# Shaping a minibinder against a Fischerella fibronectin type-III domain protein

How does a small helical protein grip a surface made largely of loops? This site, on a fibronectin type-III domain-containing protein from Fischerella, mixes oily side chains with acidic ones and with backbone groups that need hydrogen-bond partners. A binder has to cover the oily parts while replacing the water it takes from the polar ones.

Target sequence: MSKKYLGTVLATLTTLGGLGTLTLLLTPISVVQAGFGNDNIGCAYDRPCIDNLYQDGNSLVIHWNGQENYDTYNVRWSRPGKDEVQIKRPGGGSGDFRVNNVYSGTTYTFKVQGCNTHFLGRSTCSPWEQQSITAN

Starting minibinder, 94 residues: GEWLNRLRANGQGPPFNGEDATLEELREQLERLRLELEIFRRAFDQYREEARRQGKPEEAIELIERVEREVVEKYERDIRRLERMIERREAAEQ

All structures and binding outcomes here are computed estimates, and none has been tested by experiment. Each trial makes one substitution in the binder and compares the variant with the working design, meaning the best one so far.

## Helix 1, the loop after it and helix 3

How would alanine in place of Asn10 change the interaction with the target?

Result: It likely wouldn't change predicted binding. Neither residue keeps a steady contact with the target from this spot in helix 1. The binder shifts and its Tyr75 loses a hydrogen bond to the backbone of target Phe119, at no evident cost.

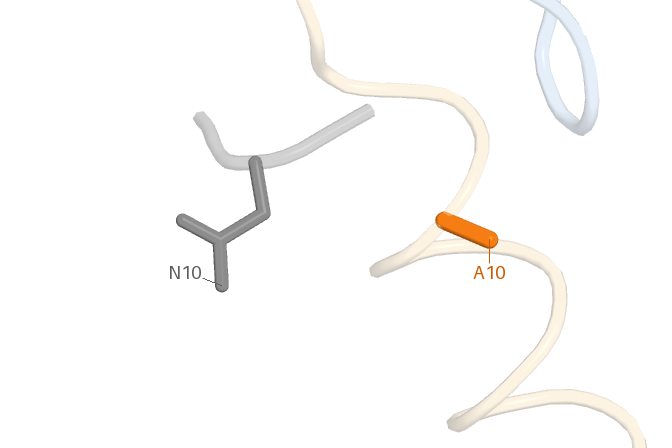
Alanine in place of Asn10, with the old side chain gray and the new one orange; target residues, blue in the close-ups, are too distant to appear here. Only one of the repeated predictions is pictured each time, with dashes for its possible hydrogen bonds; the description keeps to bonds found in a majority of the models.

Should the variant with arginine in place of Met85 be considered a downgrade from the working design?

Result: No, it is predicted to be essentially a lateral move. Methionine, in helix 3, rests against target Pro127, while arginine only grazes target Asp46, Ser126 and Pro127 and forms no salt bridge. Binder Arg81 switches its hydrogen bond from target Tyr70 to Asn116. Methionine stays.

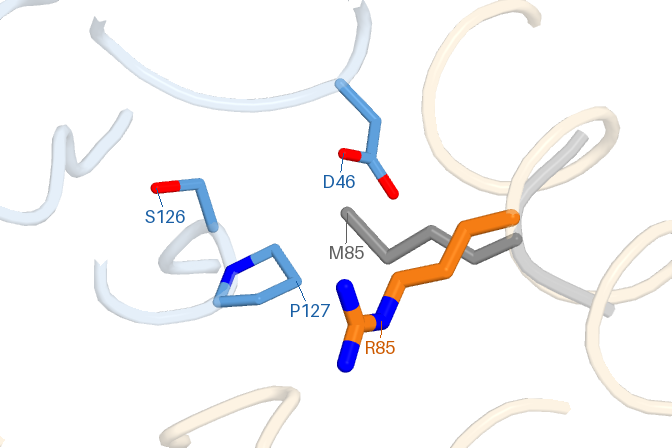
Arginine in place of Met85, beside target Asp46, Ser126 and Pro127.

Is glutamate in place of Gln12 better, worse or the same for binding?

Result: About the same, by prediction. This loop glutamine only brushes target Gly121, and glutamate finds no lasting partner, so there seems to be little to lose.

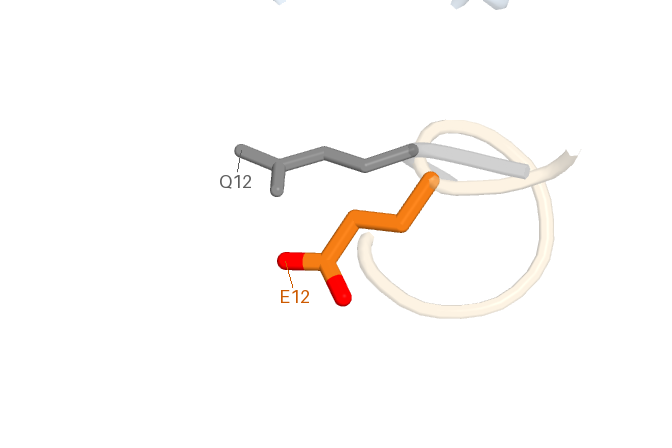
Glutamate in place of Gln12, with no target residue near enough to draw.

What would serine in place of Glu62 do to the interaction?

Result: Little change is expected. Neither side chain engages the target from this part of helix 3. Binder Arg8 gains packing against target Phe119, with no clear benefit.

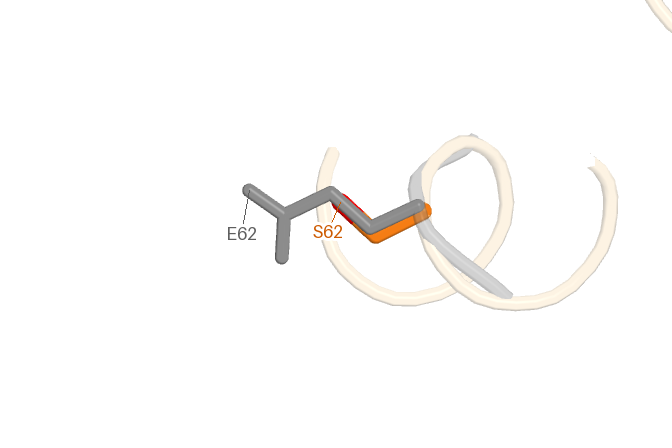
Serine in place of Glu62, with no target residue in range.

Is isoleucine in place of Lys74 a downgrade?

Result: Yes, a predicted downgrade. From helix 3, lysine forms a salt bridge with target Asp71, lies against target Asn116 and hydrogen-bonds to the backbone of target Thr117. Isoleucine can supply neither the charge nor the side-chain hydrogen bond, which probably explains the loss, although the variant cannot be placed reliably on the target.

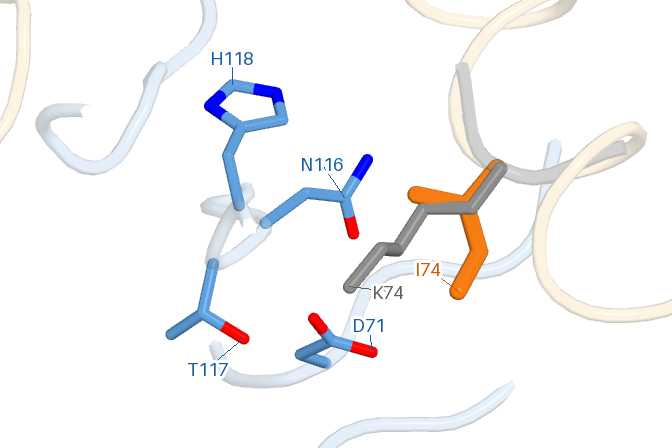
Isoleucine in place of Lys74, overlaid on the earlier pose near target Asp71, Asn116, Thr117 and His118.

Does tyrosine in place of Gly11 make binding better, worse or the same?

Result: The computed outcome is about the same. This helix 1 glycine skims target Leu120, Gly121 and Arg122. The variant's placement is uncertain, so what the added ring touches is unknown.

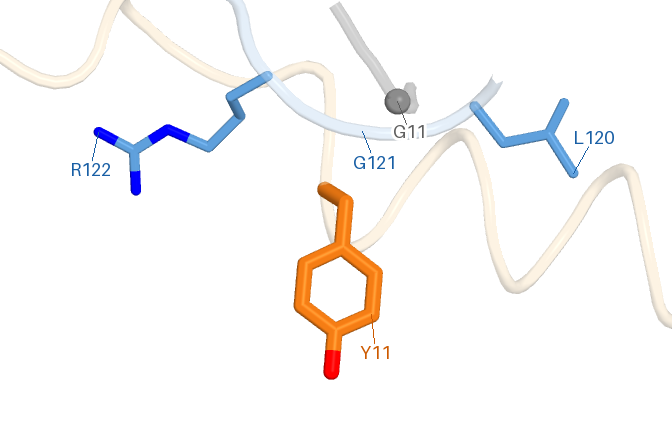
Tyrosine in place of Gly11, overlaid on the earlier pose near target Leu120, Gly121 and Arg122.

How would isoleucine in place of Glu19 affect the interaction?

Result: It is predicted to weaken it. The loop glutamate lies against target Trp128, and the variant has no dependable pose. Isoleucine might seem a natural neighbour for an aromatic ring, but its branched shape may fit less well than glutamate's flexible chain. The starting sequence remains the working design.

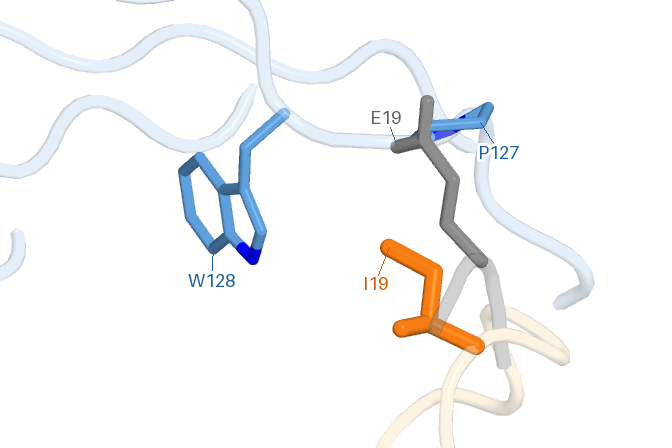
Isoleucine in place of Glu19, near target Pro127 and Trp128.

## Helix 2 and the loop facing target Cys125

Would leucine in place of Ala43 be a step down from the working design?

Result: No, it is a predicted upgrade, and Leu43 is carried forward. Neither residue has a steady target contact from helix 2, so the benefit is probably indirect. As the binder repositions, its Phe16 meets target Thr124, its Gly18 forms a backbone hydrogen bond with target Cys125, and its Leu63 reaches the target's own Gly18. These gains may outweigh the packing lost by binder Lys74 and Tyr75.

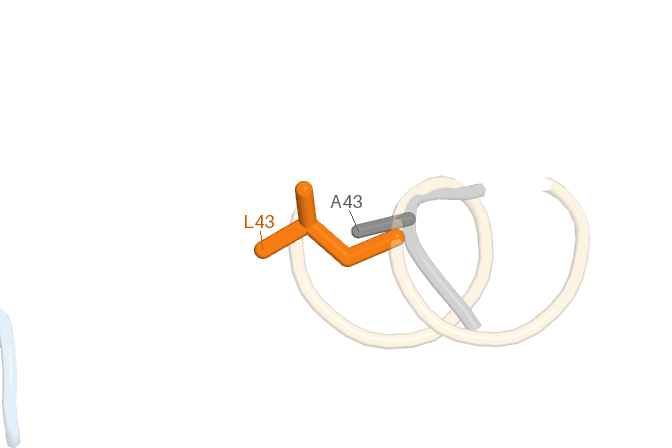
Leucine in place of Ala43, with no target residue close enough to show.

Is methionine in place of the binder's Gly18 better, worse or the same?

Result: Modelled binding is about the same, so glycine stays. Methionine keeps the backbone bond to target Cys125 and adds packing against target Pro127. Binder Lys74 and Tyr75 regain their packing, and binder Arg77 pairs with target Glu68. Possibly offsetting this, binder Gln29 loses a hydrogen bond to the backbone of target Arg122, and binder Leu63 leaves target Gly18 and Leu22.

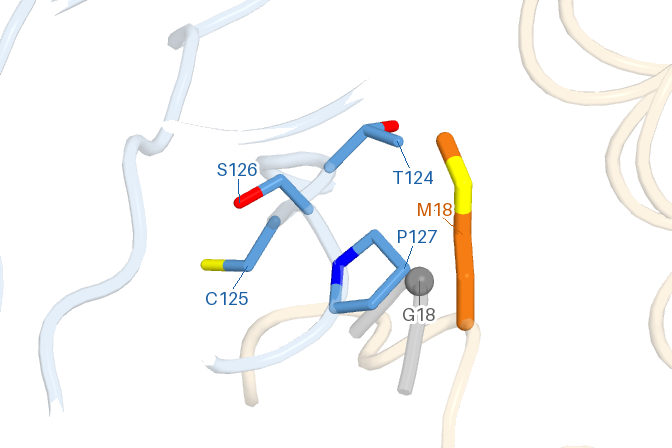
Methionine in place of Gly18, alongside target Thr124, Cys125, Ser126 and Pro127.

How would alanine in place of Phe40 change the interaction?

Result: It is expected to strengthen it, and Ala40 joins the working design. Phenylalanine presses against target Phe119, whereas alanine hardly reaches that residue or target Leu120. In the shifted pose, its helix 2 neighbours take over: binder Ile39 meets target Leu120 and binder Phe44 meets target Phe119. Removing the ring plausibly makes room for this hydrophobic fit, although some contacts with target His118 and Arg122 are lost.

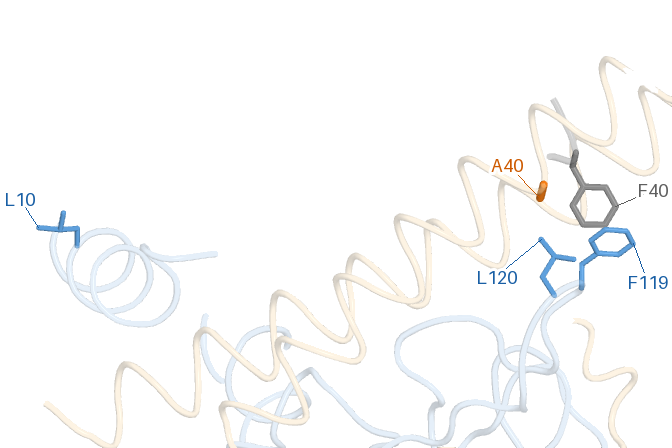
Alanine in place of Phe40, with target Leu10, Phe119 and Leu120.

## Helix 1 and the loop along target residues 119 to 127

Should glutamine in place of Arg8 count as a downgrade?

Result: No, the prediction is a sideways move. Arginine, in helix 1, has only glancing contact with target Phe119, Leu120 and Gly121, and glutamine has none that persists. The charge appears dispensable in this setting.

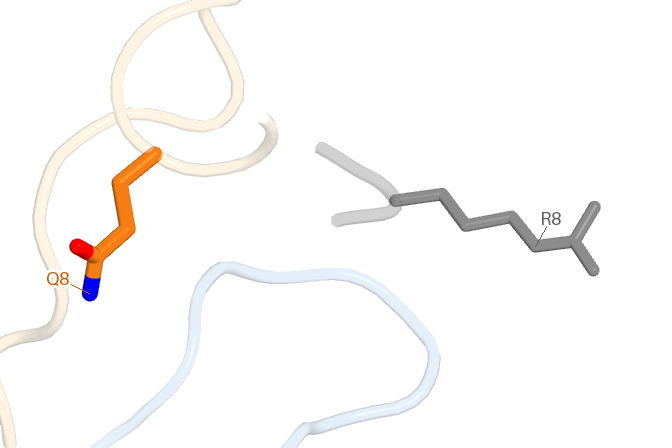
Glutamine in place of Arg8, with no target residue within drawing distance.

Is the variant with phenylalanine in place of Leu7 better, worse or the same as the working design?

Result: Predicted binding is much the same. Leucine lightly touches target Leu120 and Gly121, and phenylalanine just reaches the same Leu120. The larger side chain adds no real packing from helix 1.

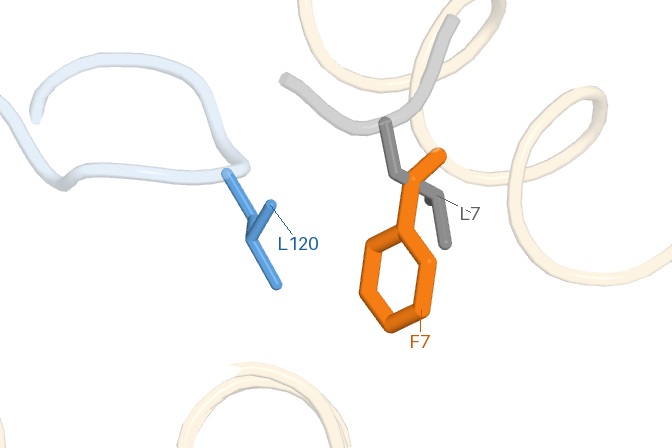
Phenylalanine in place of Leu7, near target Leu120.

With Ala40 now present, what would methionine in place of the binder's Gly18 do?

Result: It would strengthen the modelled interaction, and Met18 is kept. The backbone bond to target Cys125 survives, and the side chain now lies across target Ser126 as well as Pro127. Binder Leu33 regains target His118, and binder Arg81 hydrogen-bonds to target Tyr70. The same substitution is neutral alongside Phe40, so its value depends on the rest of the binder, perhaps through the way the loop is seated.

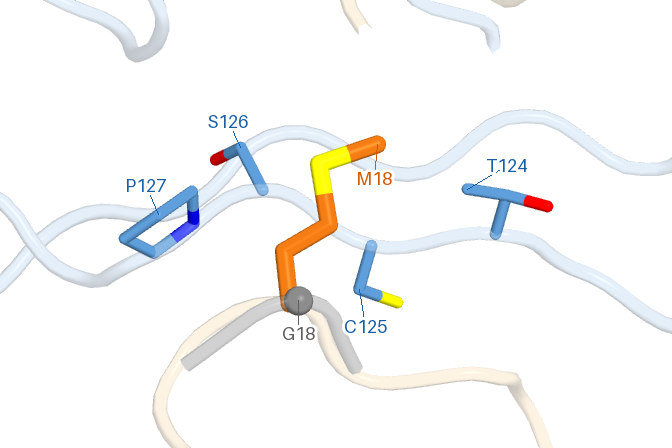
Methionine in place of Gly18, with target Thr124, Cys125, Ser126 and Pro127.

Is arginine in place of Met18 a downgrade from the working design?

Result: Yes, a large predicted downgrade. Arginine holds no steady contact, giving up the packing on target Ser126 and Pro127 and even the backbone bond to target Cys125 that glycine can make. Binder Gln29 also loses its hydrogen bond to target Thr124. A long charged side chain may be hard to accommodate against this uncharged stretch.

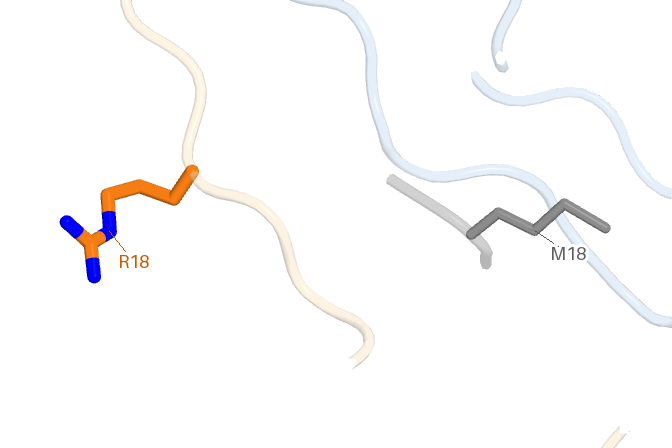
Arginine in place of Met18, with no target residue close enough to draw.

Does tryptophan in place of Leu7 leave binding better, worse or the same?

Result: About the same, as computed. In this working design the leucine has no lasting target contact, and tryptophan gains none. As with phenylalanine, extra aromatic surface here seems to go unused.

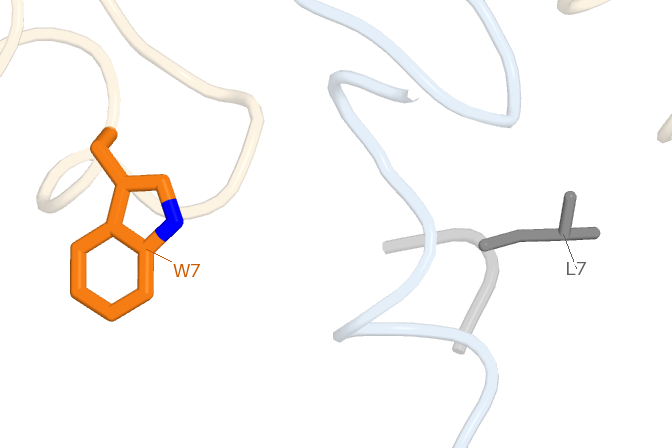
Tryptophan in place of Leu7, with no target residue nearby to show.

How would leucine in place of Phe16 alter the interaction?

Result: It is predicted to weaken it greatly. Leucine preserves the loop's backbone hydrogen bonds with target Ser123 and Cys125 but loses phenylalanine's packing against target Thr124. Binder Asp78 also slips away from that threonine. Backbone pairing alone appears insufficient, and the broad, flat ring may help seat the surrounding interface.

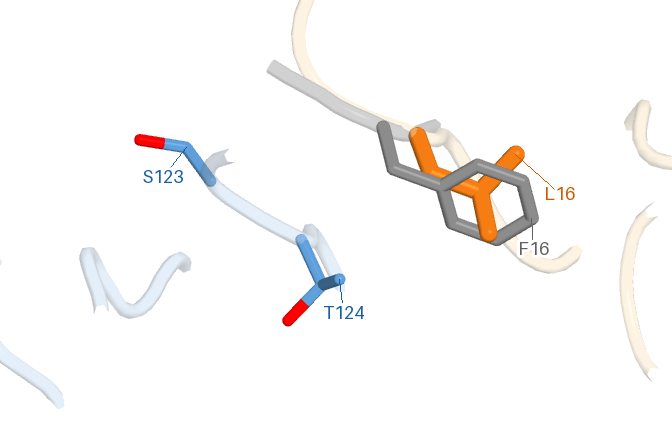
Leucine in place of Phe16, beside target Ser123 and Thr124.

## Helices 3 and 2, and the loop by target Ser123

In the present working design, would arginine in place of Met85 be a downgrade?

Result: No, it is a predicted upgrade, and Arg85 is carried forward. Methionine now rests against target Asp46. Arginine keeps that contact, adds a salt bridge to the same residue and packs against target Pro127, despite the like charge of target Arg47 nearby. Binder Arg80 also takes over from binder Arg81 in pairing with target Glu68. The bridge to target Asp46 is absent from the earlier, neutral trial of this substitution, which may explain the difference.

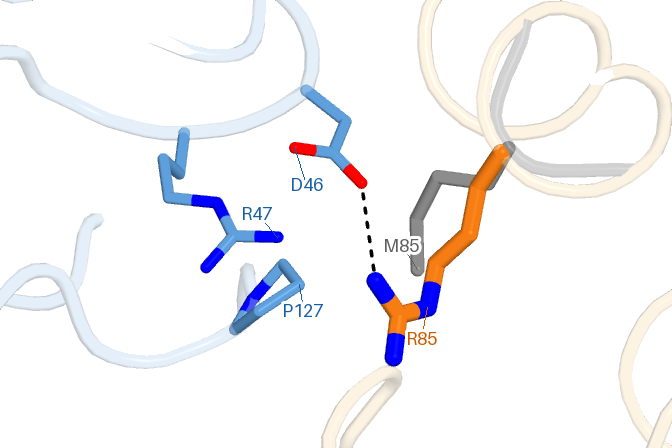
Arginine in place of Met85, with target Asp46, Arg47 and Pro127.

Is phenylalanine in place of Gln54 better, worse or the same for binding?

Result: It is expected to be about the same. Neither residue makes steady contact with the target from this part of helix 2, so the change in chemistry probably has little to act on.

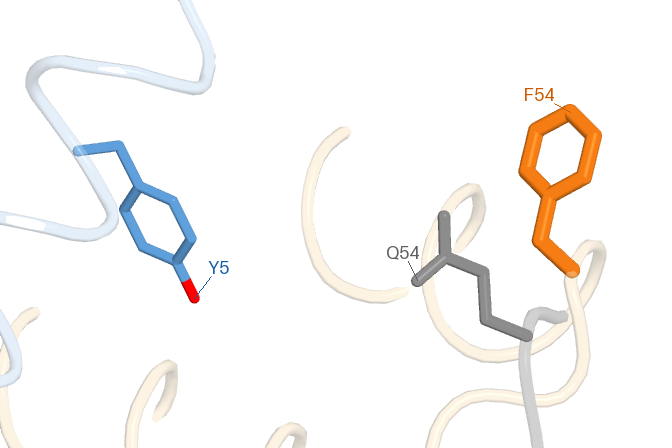
Phenylalanine in place of Gln54, with target Tyr5.

What would aspartate in place of Pro15 do to the interaction?

Result: It would weaken predicted binding, so proline stays. Both residues sit against target Ser123 and Cys125, so their own contacts do not explain the loss. Proline's ring restricts the backbone and may hold the loop in shape. Without it the pose shifts, binder Met18 leaves target Ser126, and binder Arg77 loses target Glu68 and Asn69.

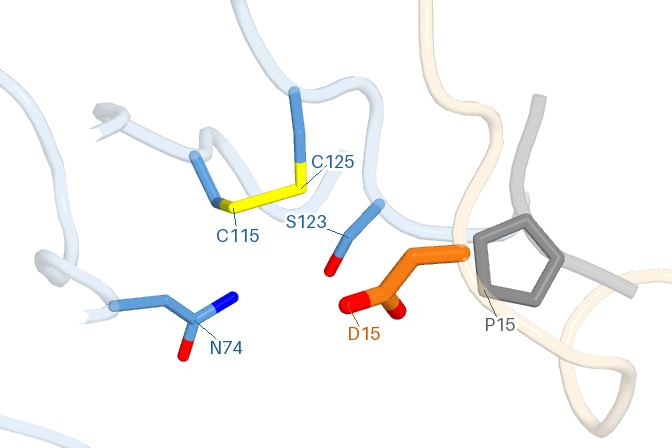
Aspartate in place of Pro15, near target Asn74, Cys115, Ser123 and Cys125.

## The interface as a whole

The best design overall has methionine in place of Gly18, alanine in place of Phe40, leucine in place of Ala43 and arginine in place of Met85. It is predicted to bind far better than the start, and its interface is modelled with confidence.

Final sequence: GEWLNRLRANGQGPPFNMEDATLEELREQLERLRLELEIARRLFDQYREEARRQGKPEEAIELIERVEREVVEKYERDIRRLERRIERREAAEQ

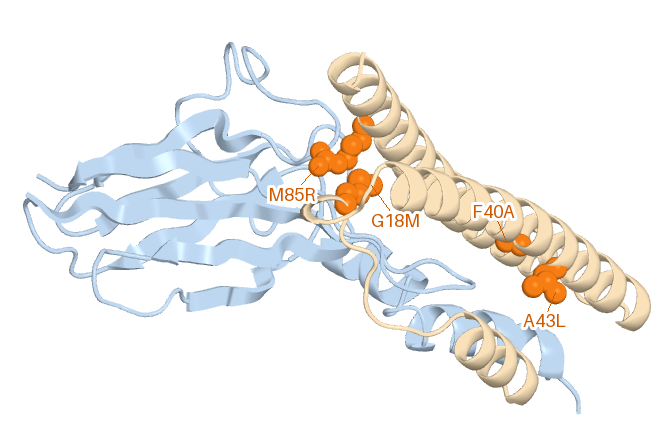
The final complex, with the target pale blue, the binder pale orange and the side chains that differ from the start shown as orange spheres.

What does this target want from a binder?

The predictions favor a binder loop that runs along target residues 122 to 128, pairing backbone with backbone and adding close side-chain packing. Among the residues tried, that means a rigid proline at 15, an aromatic phenylalanine at 16, a flexible, uncharged methionine at 18, and glutamate at 19 against target Trp128.

Around target Phe119 and Leu120, they favor hydrophobic cover with room to settle. A small residue at binder position 40 goes with packing by binder Ile39 and Phe44, while leucine at 43 seems to help indirectly.

Along helix 3, they favor positive side chains facing the target's acids: binder Lys74, Arg80 and Arg85 pair with target Asp71, Glu68 and Asp46, respectively. Binder Asp78 hydrogen-bonds to target Asn116 and His118, and binder Arg81 to target Tyr70, though no trial tests positions 78, 80 or 81 directly.

The predictions argue most strongly against arginine at binder position 18 and leucine at 16, and also against aspartate at 15 and isoleucine at 19 or 74. Added aromatic bulk at 7, 11 or 54 brings no computed gain. Met18 and Arg85 are favored only once other substitutions are present, so a suitable side chain also appears to need a pose that brings it to its partner.